A nanobody against a Nocardia AMP-binding enzyme

The nanobody covered a mostly helical face of an AMP-binding enzyme from Nocardia. An alanine-rich helix and the following leucine, proline and methionine formed a nonpolar patch, beside a second helix bearing a tryptophan, two threonines and a glutamate. All structures and effects described here were computed predictions, assessed at the interface, rather than measurements.

The target sequence, possibly a single domain of the enzyme, was: DFQVKFRGQRIELGEIEAALLALPMVSQAVALVTGSALGDQLVAYAVPTPGNEIDPEWLRATLAETLPAYMVPAIVVALDAFPL

The starting nanobody was: QVQLQESGGGLVQAGGSLRLSCAASGYPISTYIMGWYRQAPGKEREFVAAISIGGLPAYADSVKGRFTISRDNAKNTVYLQMNSLKPEDTAVYYCAALRIGREIVLYWGQGTQVTVSS

This is the structural model for those sequences.
Amino acid sequence: DFQVKFRGQRIELGEIEAALLALPMVSQAVALVTGSALGDQLVAYAVPTPGNEIDPEWLRATLAETLPAYMVPAIVVALDAFPL
Amino acid sequence: QVQLQESGGGLVQAGGSLRLSCAASGYPISTYIMGWYRQAPGKEREFVAAISIGGLPAYADSVKGRFTISRDNAKNTVYLQMNSLKPEDTAVYYCAALRIGREIVLYWGQGTQVTVSS
Repeated sequence: DFQVKFRGQRIELGEIEAALLALPMVSQAVALVTGSALGDQLVAYAVPTPGNEIDPEWLRATLAETLPAYMVPAIVVALDAFPL
Repeated sequence: QVQLQESGGGLVQAGGSLRLSCAASGYPISTYIMGWYRQAPGKEREFVAAISIGGLPAYADSVKGRFTISRDNAKNTVYLQMNSLKPEDTAVYYCAALRIGREIVLYWGQGTQVTVSS
């Protein structure tokens, strides 16, 4: 896994991805830091397991309950699939 | 180590209701995401419901509106209220305790049989 610097902290994106992948409705997950006009943001993308939908707020809230605040994505995006 | 024991399964007619309980021991469930899964004969175990540490529920599409998960941390117990039961809900139901973070830990119960007759 690759560590990135985000808001003065070193973050292992793989830990965020592993936490998401442990959740029962997630089949794929990617975390990354992306720039915006208001500064860098930590974002996660998740693909559901078959027969389930992802509620992005459920995922973010669950991460917030278990991970340090600086590791919680500001945004969680649900995707039908990642590109091949 | 968390030990989980399900109860409340049984035989029920279609349209009926059951309430499953999952009593935990060894550690408090207050720091665990709790969940219910099920496995029908010849099929893979599938997700049914989960409830976050803060009490926010999530459900598989097949059970939304019919099943309700809840937790009582003081009693170290998780519940699954199953209403409007259908024959396709027939399965062994398993309680699970999941901790995520730097270390990922998952504990399973032994299962309780639910049979829904037509």

Numbering runs sequentially along each chain, without an antibody scheme. Each mutant was compared with the parent sequence, meaning the best design up to that point.

The first mutant carried Tyr59Thr in CDR2, where the tyrosine had only grazed target Asn52. Predicted affinity was about the same. The threonine found no steady partner, and the framework lost a contact from Asp61 to target Gly51 and a salt bridge from Lys64 to target Glu53, suggesting that this edge contributed little.

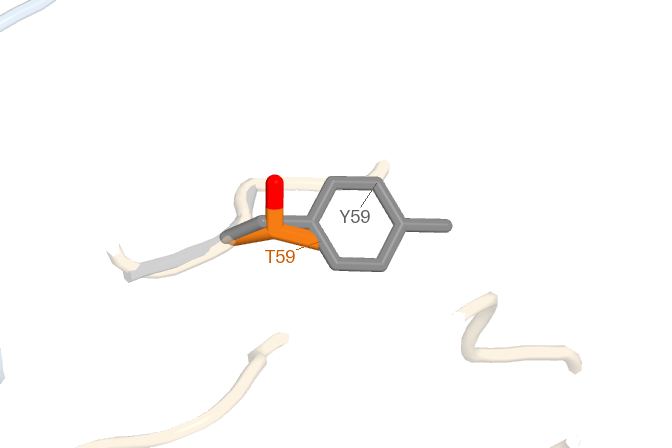
Tyr59Thr is shown with no target residue near enough to draw; in the close-ups, old side chains are gray, new ones orange and target residues blue. These views use one predicted model apiece and draw its polar contacts as dashes; a bond that most other predictions lack is treated as absent in the text.

Pro57Glu and Tyr59Arg replaced residues that brushed target Trp58 and Asn52, respectively. By the model, this mutant was about as likely to bind as the parent sequence. Glu57 made a backbone hydrogen bond to target Trp58, Arg59 had no lasting contact, and binder Leu98 lost its packing against target Leu23. Both positions apparently tolerated a charge.

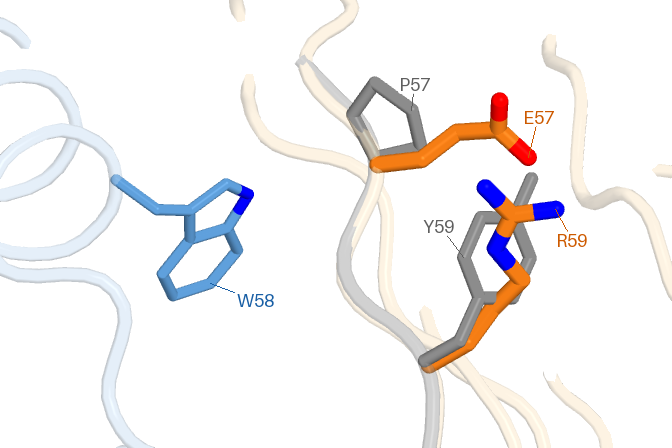
Pro57Glu and Tyr59Arg are shown with target Trp58.

Gly54Arg came with Tyr59Phe. The CDR2 glycine had a backbone hydrogen bond to target Glu65, while the tyrosine lay at the fringe by target Asn52. The pair was predicted to leave stability much as it was. Arg54 kept the backbone bond and leaned against Glu65 without forming a salt bridge, and Phe59 made no steady contact.

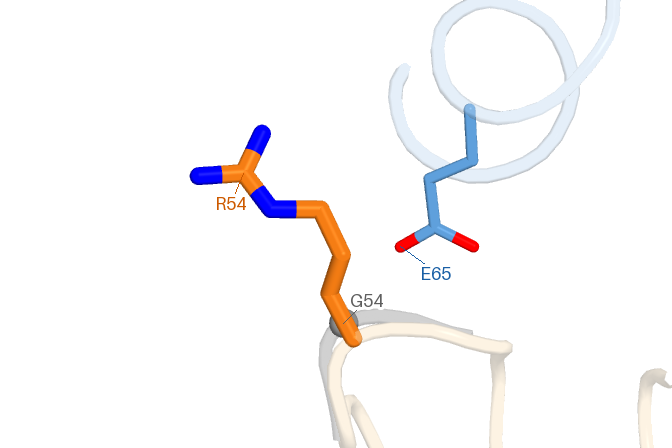
Gly54Arg is shown beside target Glu65.

In CDR3, Leu98Gln and Ile100Leu altered residues on the nonpolar patch, where Leu98 had touched target Ala22 and Leu23, and Ile100 target Ala19, Leu23 and Thr66. Expected affinity hardly moved. Gln98 hydrogen-bonded to the backbone of Ala22, perhaps offsetting the lost packing, and Leu100 still reached Leu23 and Thr66.

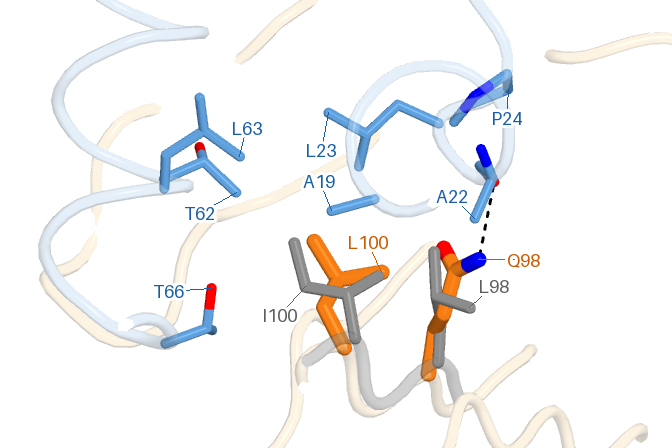
Leu98Gln and Ile100Leu are shown among target residues including Ala19, Ala22, Leu23 and Thr66.

Gly54Met, beside target Glu65, was combined with Ile104Gln, at a CDR3 residue resting on target Ala18 and Ala22. The model judged binding about equally likely. Met54 kept the backbone bond and packed against Glu65, Gln104 retained only Ala22, and binder Lys64 lost its salt bridge. These differences were probably minor or mutually cancelling.

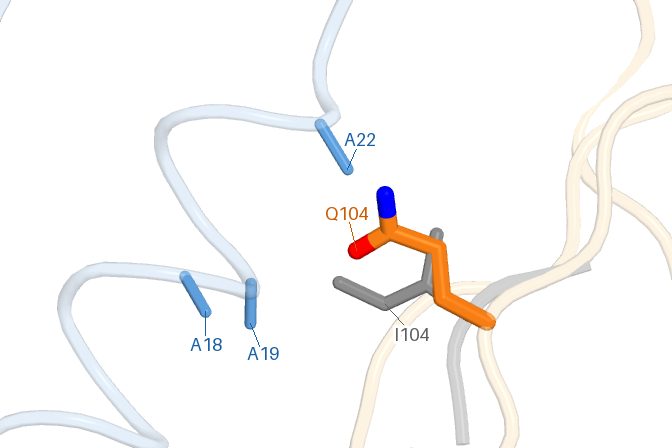
Ile104Gln is shown with target Ala18, Ala19 and Ala22.

Ala58Leu and Leu98Trp enlarged the CDR2 alanine lying against target Trp58 and the leucine on target Ala22 and Leu23. Together they were expected to reduce affinity. The nanobody could not be placed reliably, so there were no new contacts to inspect. Crowding at either site was plausible.

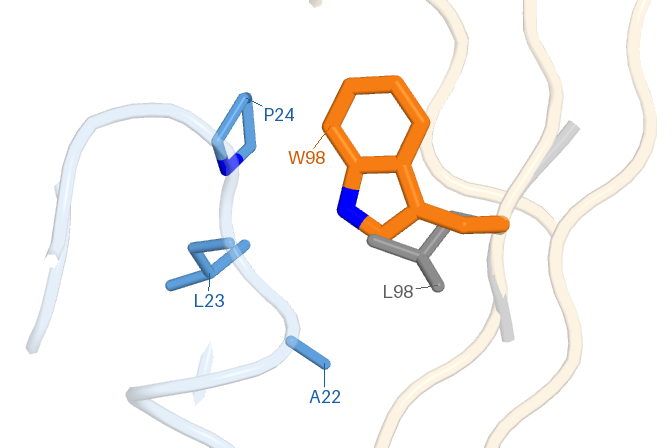
Leu98Trp is shown with target Ala22, Leu23 and Pro24.

Ile100Ala shortened the side chain that touched target Ala19, Leu23 and Thr66. This change was predicted to stabilize the complex, and it entered the parent sequence. Ala100 still touched Ala19 and gained a backbone hydrogen bond to Thr66, while binder Arg102 now packed against target Pro68 and Met71. The smaller residue probably let CDR3 settle closer, outweighing the loss of the binder's Lys64 salt bridge.

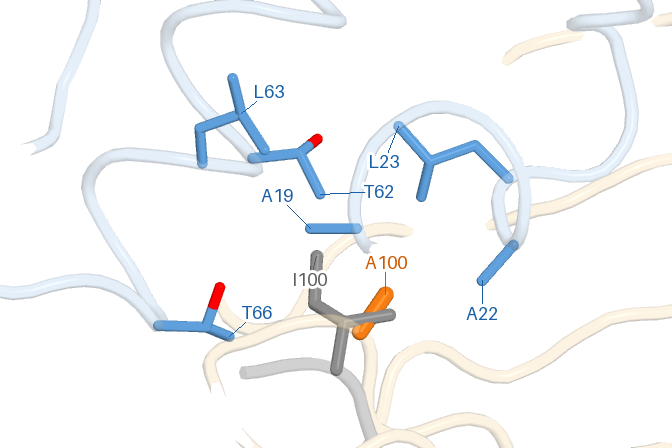
Ile100Ala is shown among target residues including Ala19, Leu23 and Thr66.

Ile53Asn and Ala100His came next. Ile53, in CDR2, had met target Glu65 through packing and a backbone hydrogen bond, and Ala100 sat against target Ala19 and Thr66. By the model, the mutant was far less likely to bind. No dependable arrangement emerged. Histidine may have been too large where alanine had helped, though the asparagine could also have contributed.

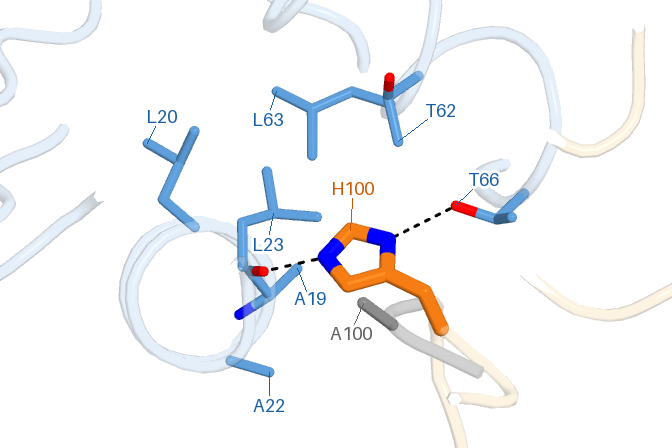
Ala100His is shown among target residues including Ala19, Leu23 and Thr66.

Ser52Gly was paired with Ala58Leu. Both original residues touched target Trp58, and the serine also hydrogen-bonded to target Glu65. A large loss of affinity was expected, and the binding geometry was uncertain. Glycine removed the serine's hydroxyl, and leucine may have crowded the tryptophan, but their effects could not be separated.

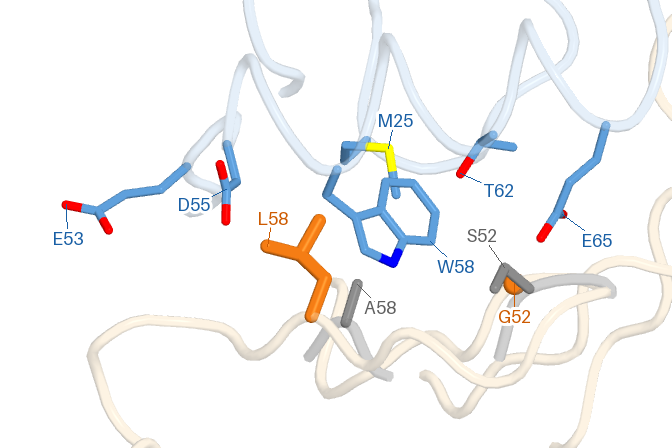
Ser52Gly and Ala58Leu are shown with target residues including Trp58, Thr62 and Glu65.

Leu98Ala alone trimmed the side chain covering target Ala22 and Leu23. It was predicted to destabilize the complex severely, and no trustworthy structure resulted. Since glutamine had been tolerated in an earlier pair, this position seemed to need enough bulk to reach the patch more than it needed leucine itself.

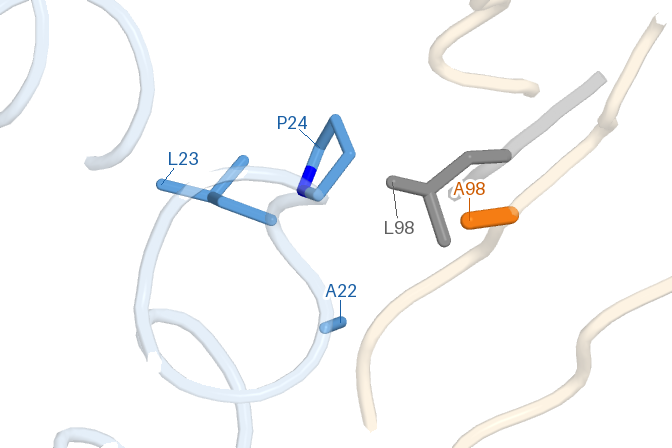
Leu98Ala is shown with target Ala22, Leu23 and Pro24.

Ala58Trp and Ile104Met changed the binder's alanine against target Trp58 and an isoleucine that by then touched only target Ala22. Binding became much less likely in the model, which found no convincing placement. Every mutant enlarging binder position 58 had fared worse, suggesting limited room, although each carried a second change.

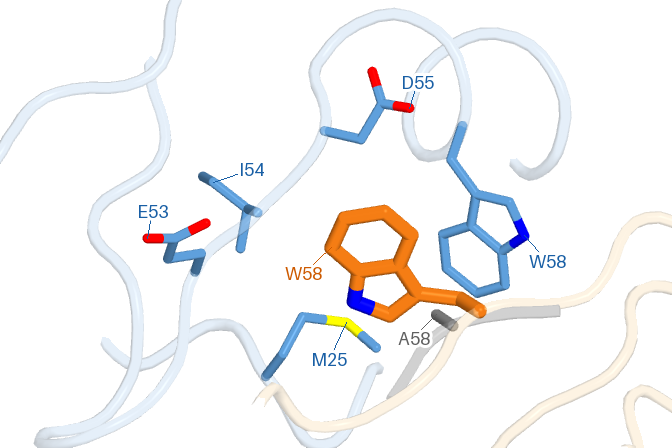
Binder Ala58Trp is shown with target residues including Met25, Asp55 and Trp58.

Ala50Phe and Ile53Lys replaced CDR2 residues lying against target Trp58 and Glu65, respectively. The combination was expected to reduce affinity sharply. With no reliable complex to examine, one possibility was that the phenyl ring collided with the tryptophan, overriding any attraction between lysine and glutamate.

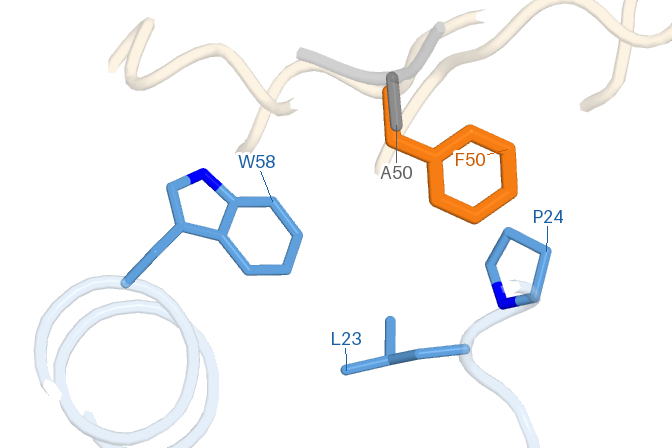
Ala50Phe is shown with target Leu23, Pro24 and Trp58.

Ala50Val and Pro57Thr both bordered target Trp58, which the alanine packed against and the proline only skimmed. This mutant was more likely to bind, by the model, and both changes were carried forward. Val50 spanned target Pro24 and Trp58, and Thr57 made a backbone hydrogen bond to Trp58. Binder Phe47 gained contact with target Asn52, while Ile53 lost its packing on target Glu65. Valine may have filled a small gap, but neither change was tested alone.

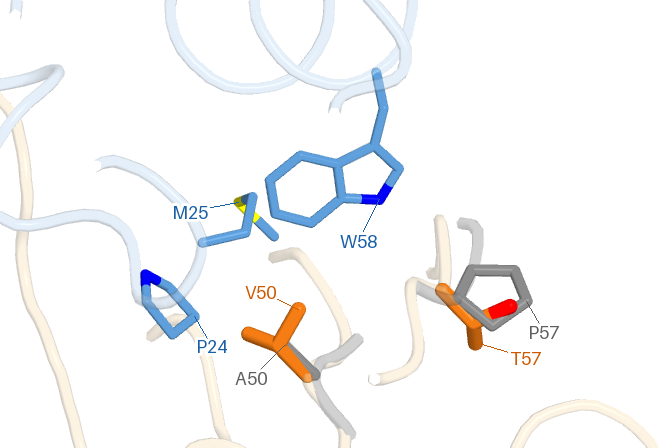
Ala50Val and Pro57Thr are shown with target Pro24, Met25 and Trp58.

Ser52Asn and Leu98Ile changed the serine hydrogen-bonded to target Glu65 and the leucine on target Ala22 and Leu23. They were expected to enhance affinity, and both joined the parent sequence. The binder's new Asn52 packed against target Trp58, Thr62 and Glu65 and hydrogen-bonded to Thr62, while Ile98 shifted onto target Pro24. Binder Ile53 regained its packing, although the recent Phe47 contact and Thr57 bond disappeared. The amide's longer reach along the helix, the isoleucine's different branching, or both could explain the gain.

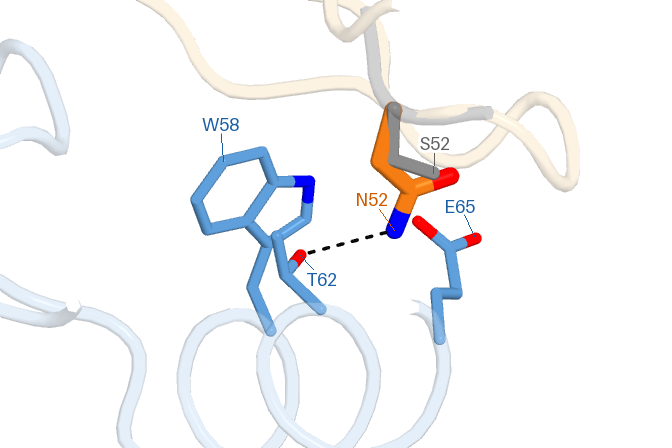
Ser52Asn is shown with target Trp58, Thr62 and Glu65.

Gly54Val and Ile98Pro replaced the glycine bonded to target Glu65 and the isoleucine on target Pro24. Strong destabilization was predicted, with the nanobody's position unresolved. Proline could have distorted CDR3. Position 54 had accepted arginine and methionine, but valine branches nearer the backbone and might have strained that loop.

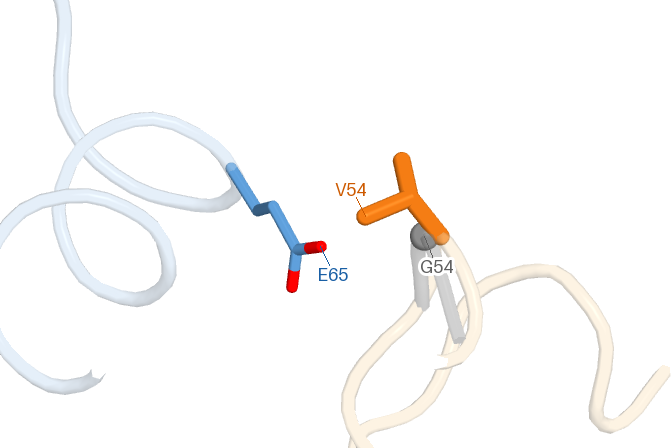
Gly54Val is shown beside target Glu65.

Ile53His exchanged the residue that held target Glu65 by packing and a backbone hydrogen bond. The model rated this mutant less likely to bind. Histidine kept both interactions and added another hydrogen bond to Glu65, so the contacts did not explain the decline.

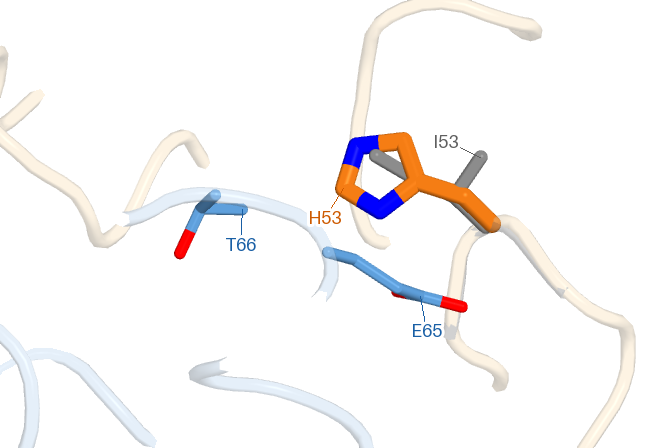
Ile53His is shown with target Glu65 and Thr66.

Thr57Leu changed a residue that now only glanced off target Trp58. Predicted stability was essentially unchanged, and threonine stayed. Leucine touched the tryptophan just as lightly, consistent with a peripheral side chain.

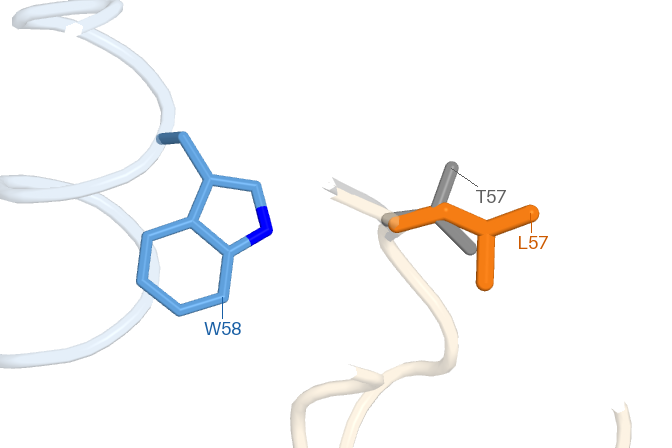
Thr57Leu is shown beside target Trp58.

The best design combined Ala50Val, Ser52Asn, Pro57Thr, Leu98Ile and Ile100Ala. By the model, it was far more likely to bind than the starting nanobody, and its interface was confidently predicted. Its sequence was: QVQLQESGGGLVQAGGSLRLSCAASGYPISTYIMGWYRQAPGKEREFVAVINIGGLTAYADSVKGRFTISRDNAKNTVYLQMNSLKPEDTAVYYCAAIRAGREIVLYWGQGTQVTVSS

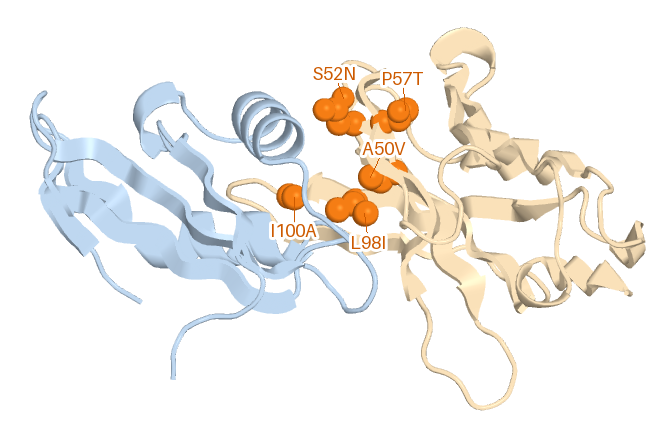
The whole final complex is shown with the target pale blue, the binder pale orange and the changed side chains as orange spheres.

Overall, the predictions favored closely fitted, modest side chains on this target. Around target Pro24 and Trp58, that meant binder Val50, Ala58 and a medium-sized residue such as Ile98, supported by framework Tyr37 and Phe47. Along the second helix, they favored binder Ile33 and the Asn52 amide against target Thr62, with Ile53 and Gly54 making backbone hydrogen bonds to target Glu65. In CDR3, they favored a small Ala100 against target Ala19, Leu23 and Thr66, and the design retained Ile104 over the alanine-rich helix and Arg102 in a salt bridge with target Glu15. Binder positions 57 and 59 accepted varied chemistry, and the Lys64 salt bridge appeared dispensable. The predictions argued directly against alanine at binder position 98 and histidine at 53 and, from paired changes only, against bulky residues at 50, 58 and 100, glycine at 52, and valine at 54 with proline at 98.